# A minibinder against the TRIM7 B30.2/SPRY domain

The binder covers a surface of the B30.2/SPRY domain of the human E3 ubiquitin-protein ligase TRIM7 where loops surround a patch of β-strands, mixing hydrophobic, polar and charged side chains. It is 64 residues long and meets this surface with two helices and the loop between them. All structures and outcomes here are computed from a structural model, so they are plausible but untested by experiment.

Target sequence: MLKKFKEDLRGELEKEEKVELTLDPDTANPRLILSLDLKGVRLGERAQDLPNHPCRFDTNTRVLASCGFSSGRHHWEVEVGSKDGWAFGVARESVRRKGLTPFTPEEGVWALQLNGGQYWAVTSPERSPLSCGHLSRVRVALDLEVGAVSFYAVEDMRHLYTFRVNFQERVFPLFSVCSTGTYLRIWP

Starting binder: GKGKMSKKEKEKKKILDKIELKFYPSMSQYAWNNPGATRKELEELQKKFEKKLEKIKKILFEDQ

Each design is made from, and compared with, the best one so far, called the working design. Edits always refer to binder positions.

Design 1. N33L, in the first helix, ranks worse than the starting binder and is dropped. Asn33 hydrogen-bonds to target Asn115, whereas leucine can only rest against it. The backbone hydrogen bonds from binder Ala31 and Trp32 to target Arg127 also disappear, suggesting that the asparagine helps position this end of the helix.

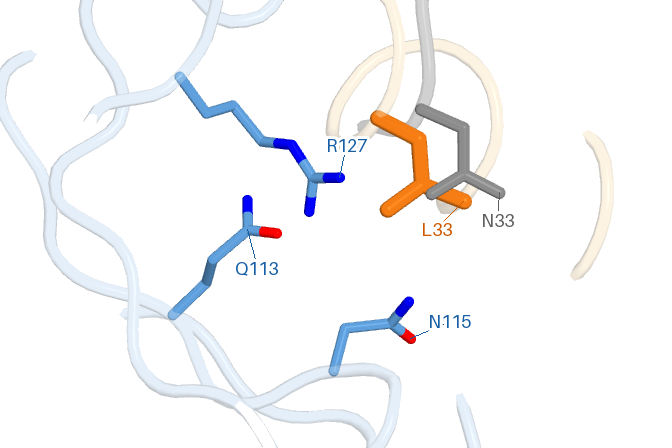
N33L with target Gln113, Asn115 and Arg127; close-ups show the old side chain in gray, the new one in orange and target residues in blue. The close-ups each come from a single predicted structure, whose polar contacts are dashed; the text follows the consensus of the predictions, so the two can differ.

Design 2. D17E, A31Q and G36W together score far below the working design and are discarded. Before the edits, binder Asp17 lies against target Arg46, Ala31 has its backbone bond to target Arg127, and Gly36 in the connecting loop grazes target Pro125. Afterwards the binder cannot be placed reliably, so the new contacts are unknown, and no single edit can be blamed.

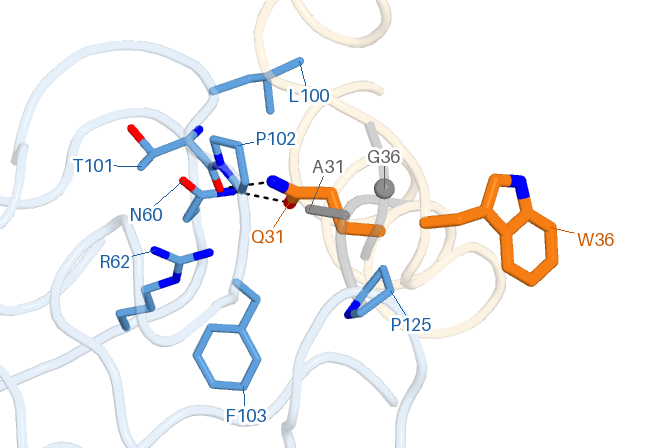
A31Q and G36W with target Asn60, Arg62, Leu100 to Phe103 and Pro125.

Design 3. L21V is predicted to be neutral, and Leu21 stays. From the first helix, leucine covers target Leu43, Gly44 and Glu45, while the shorter valine meets Arg31, Glu45, Arg46 and Ala47. One set of contacts seems to make up for the other.

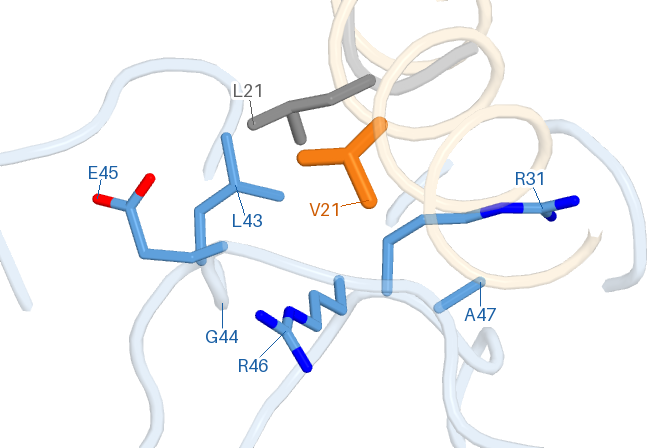
L21V with target Arg31 and Leu43 to Ala47.

Design 4. With G36F, predicted affinity is far lower, so Gly36 is retained. Phenylalanine makes fuller contact with target Pro125 than glycine does, and the first helix gains contacts too, so the interface does not explain the loss. The binder's loop may need a conformation that suits a bulky aromatic residue poorly.

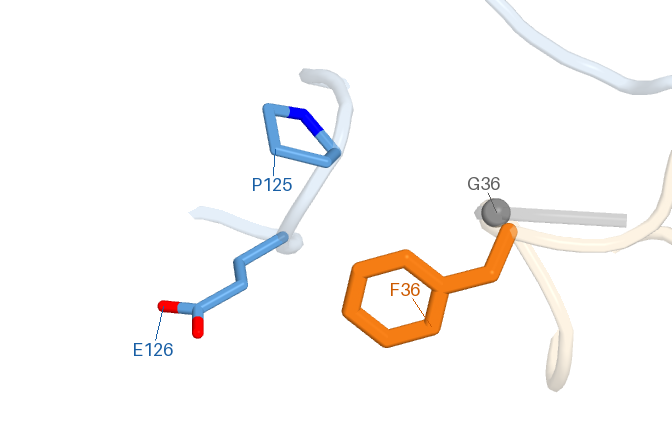
G36F with target Pro125 and Glu126.

Design 5. S28Y scores level with the working design and is not adopted. Ser28, in the first helix, hydrogen-bonds to the backbone of target Thr61. Tyrosine instead leans on Thr61 and Cys178, and binder Gln29 loses its hydrogen bond to target Asn115. The added packing may offset the lost polar contacts.

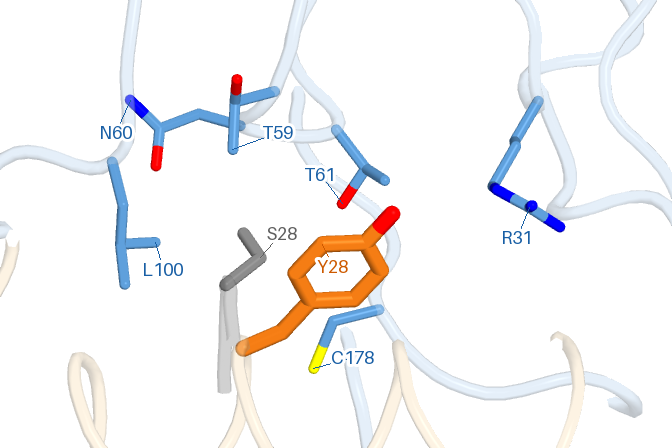
S28Y with target Arg31, Thr59 to Thr61, Leu100 and Cys178.

Design 6. N33Y is predicted to be strongly deleterious and is rejected. Asparagine supplies a hydrogen bond to target Asn115, but with tyrosine no dependable binding arrangement emerges. Taken with N33L, this suggests a need for a compact polar side chain.

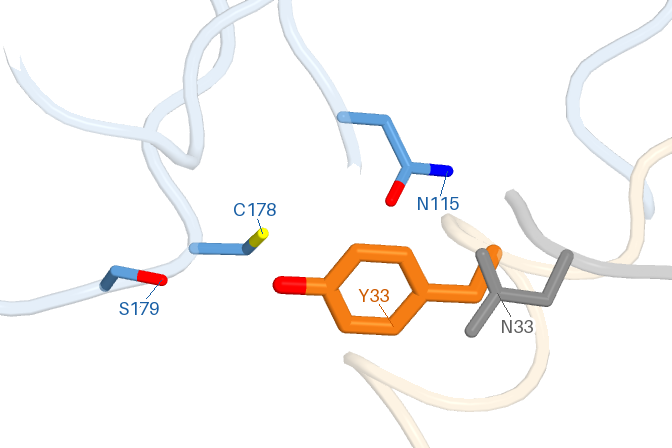
N33Y with target Asn115, Cys178 and Ser179.

Design 7. W32Y ranks far worse, and Trp32 remains. Near the end of the first helix, tryptophan fills a pocket lined by target Gly85, Trp86, Ala87, Phe103, Asn115, Ser176 and Cys178. With tyrosine, the binder's placement is uncertain. Its rigid ring and polar hydroxyl may fit this largely hydrophobic space poorly.

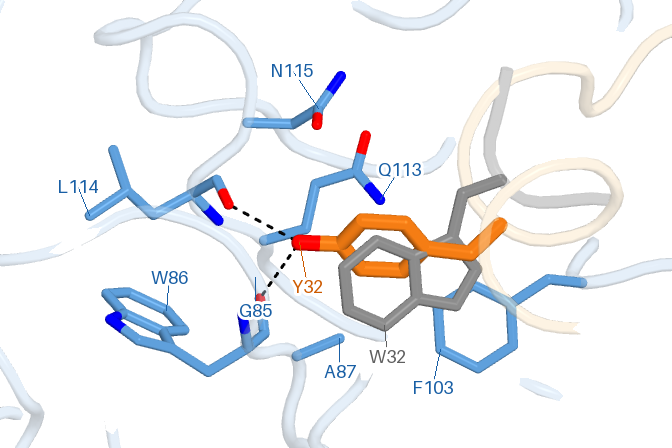
W32Y with target Gly85 to Ala87, Phe103 and Gln113 to Asn115.

Design 8. Combining Q29L, G36D and L42V leaves predicted affinity about the same, and none is kept. Leu29 gives up glutamine's hydrogen bond to target Asn115 and only brushes that residue and Cys178. Asp36 settles against target Pro125, while binder Pro35 gains a backbone hydrogen bond to target Ser124. In the second helix, Val42 preserves leucine's contacts with target Leu100, Thr101 and Pro102. Gains and losses could cancel, but glycine does not appear indispensable at position 36.

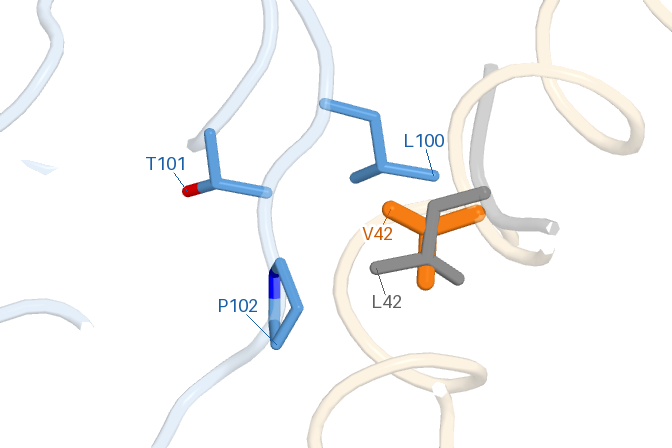
L42V with target Leu100, Thr101 and Pro102.

Design 9. W32M scores below the working design and is set aside. Methionine keeps the contacts with target Trp86, Ala87, Phe103 and Cys178 and the backbone bond to Arg127. It reaches Gln113 but leaves Gly85, Asn115 and Ser176, and binder Gln29 loses its hydrogen bond to target Asn115. In this setting, the slimmer side chain probably fills the pocket less well.

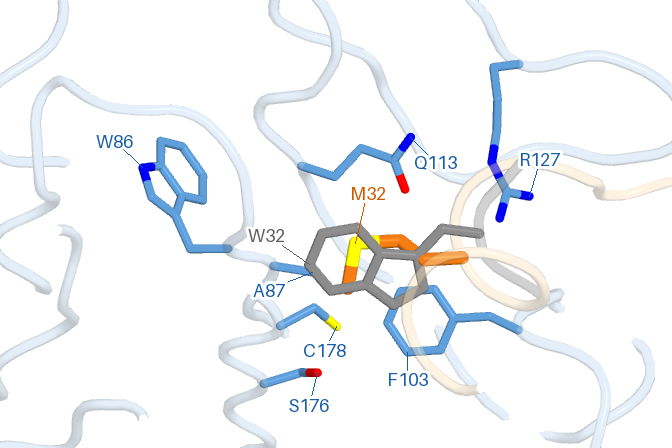
W32M with target Trp86, Ala87, Phe103, Gln113, Arg127, Ser176 and Cys178.

Design 10. S28E ranks slightly better and enters the working design. Like serine, glutamate hydrogen-bonds to the backbone of target Thr61. It also contacts target Asn60 and Cys178 and forms a salt bridge with Arg62. Since tyrosine's bulk brings no benefit here, the modest gain plausibly comes from pairing the charges.

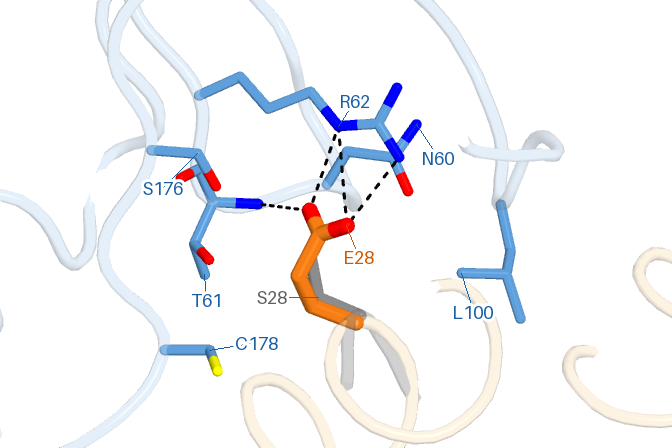
S28E with target Asn60 to Arg62, Leu100, Ser176 and Cys178.

Design 11. W32M, now alongside Glu28, is predicted to be neutral, so the working design is unchanged. Methionine covers less of the pocket than tryptophan, retaining target Trp86, Phe103 and Cys178, but its backbone bonds to Gln113 as well as Arg127. Binder Glu28 switches its hydrogen bond from target Thr61 to Ser176, and binder Gln29 again loses its bond to target Asn115. The rearranged polar contacts may compensate for reduced packing, illustrating how an edit's cost can depend on its neighbours.

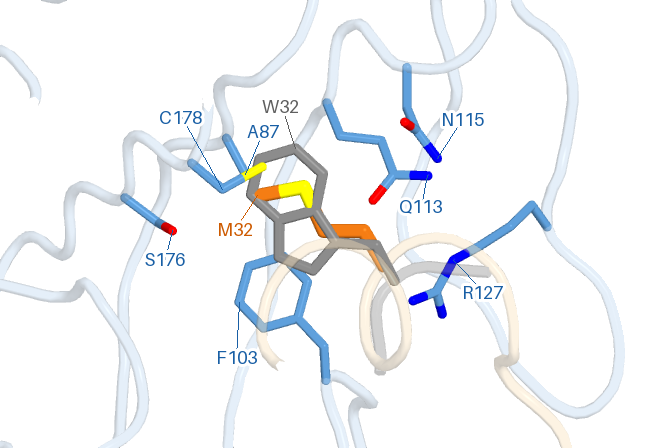
W32M with target Ala87, Phe103, Gln113, Asn115, Arg127, Ser176 and Cys178.

Design 12. D17E alone ranks about the same and is not carried forward. Aspartate in the first helix lies against target Arg46, whereas the longer glutamate only skims Glu45 and Arg46. That close contact seems to matter little, which points to the other edits as the likelier problem in design 2.

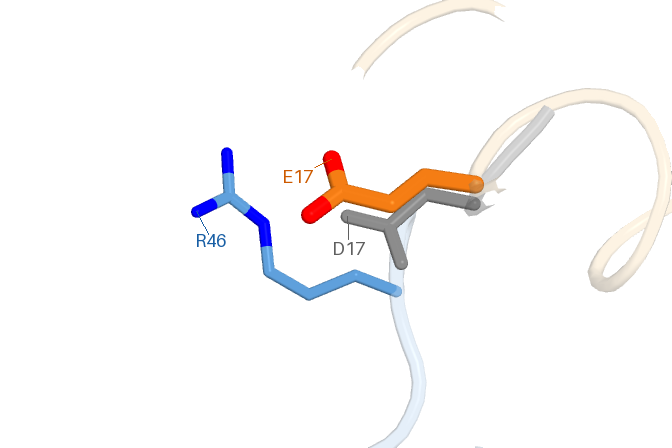
D17E with target Arg46.

Design 13. Predicted affinity is higher with R39D, which joins the working design. Arg39, in the second helix, touches target Pro102 and forms a salt bridge with Glu107, but sits close to the target's positive Arg92 and Arg96. Aspartate pairs with Arg96 instead, and binder Leu45 gains contact with target Leu100. Turning repulsion into attraction probably outweighs losing the original bridge.

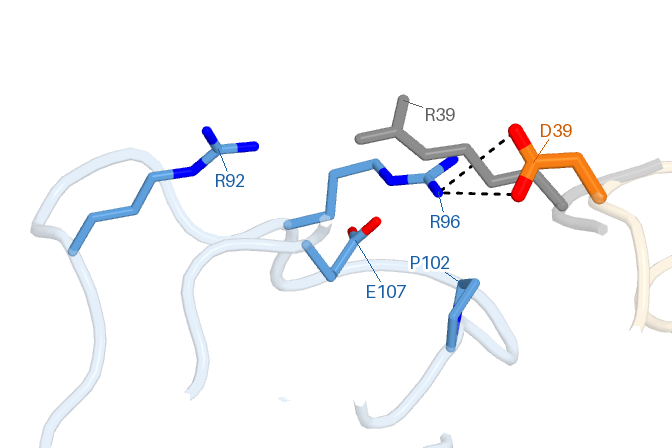
R39D with target Arg92, Arg96, Pro102 and Glu107.

Design 14. E20D, L21T and W32M together score slightly above the working design, and all are kept. Asp20 maintains glutamate's salt bridge with target Arg31. Thr21 retains leucine's contacts with target Glu45 and Arg46, but not Arg31 or Gly44. Met32 trades tryptophan's broad packing for contact with target Phe103, Gln113 and Cys178, adding a backbone bond to Gln113. Binder Glu28 again switches to target Ser176, while binder Gln29 this time keeps its hydrogen bond. The small gain cannot be assigned to any one edit.

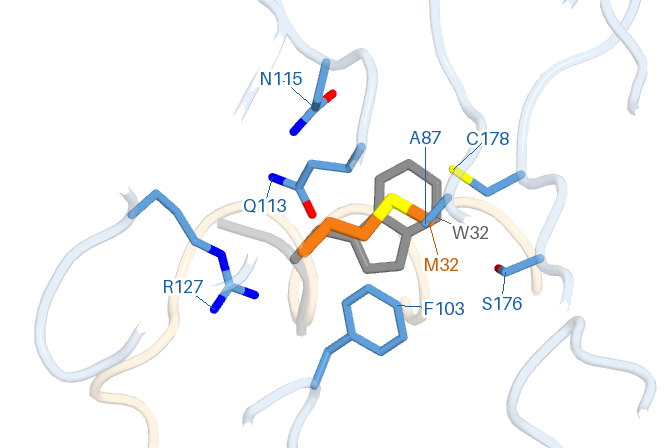
W32M with target Ala87, Phe103, Gln113, Asn115, Arg127, Ser176 and Cys178.

Design 15. M27Y ranks far worse, so Met27 stays. Methionine in the first helix rests on target Leu100, while the tyrosine version yields no trustworthy complex. A rigid ring may not fit where the flexible hydrophobic chain does, though there are no new contacts to confirm this.

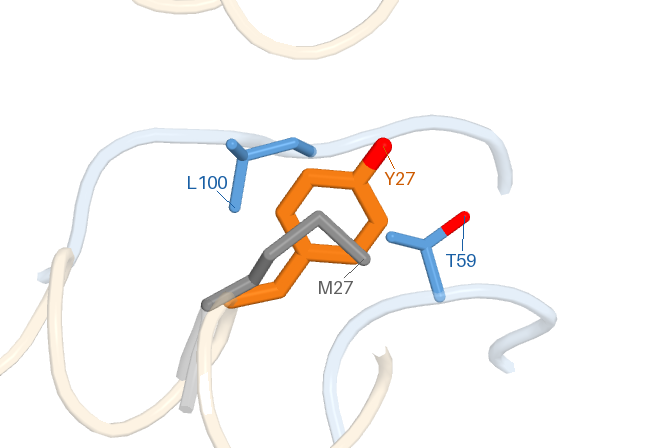
M27Y with target Thr59 and Leu100.

The best overall is design 14, carrying E20D, L21T, S28E, W32M and R39D. It ranks far better than the starting binder, and its interface is predicted with confidence.

Final binder: GKGKMSKKEKEKKKILDKIDTKFYPSMEQYAMNNPGATDKELEELQKKFEKKLEKIKKILFEDQ

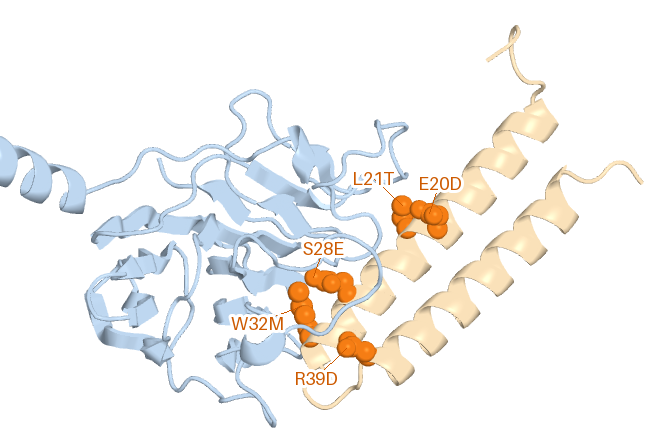
The whole final complex, with the target pale blue, the binder pale orange and side chains that differ from the start as orange spheres.

Against this target, the predictions favor acidic binder side chains facing arginines: Asp39 at target Arg96 and, more modestly, Glu28 at target Arg62. Either acid at position 20 pairs with target Arg31. At the end of the first helix, they favor a compact polar Asn33 beside target Asn115, backbone hydrogen bonds to target Arg127, and a hydrophobic residue 32 against target Phe103 and Cys178. Tryptophan serves there, as does methionine when Glu28 is present. Hydrophobic binder residues Met27, Leu42 and Leu45 cover target Leu100, whose backbone hydrogen-bonds to binder Gln46, although positions 45 and 46 are untested. Positions 17 and 21 tolerate conservative edits. The predictions disfavor arginine at 39, leucine at 33, tyrosine at 27, 32 or 33, and a bulky aromatic residue at loop position 36.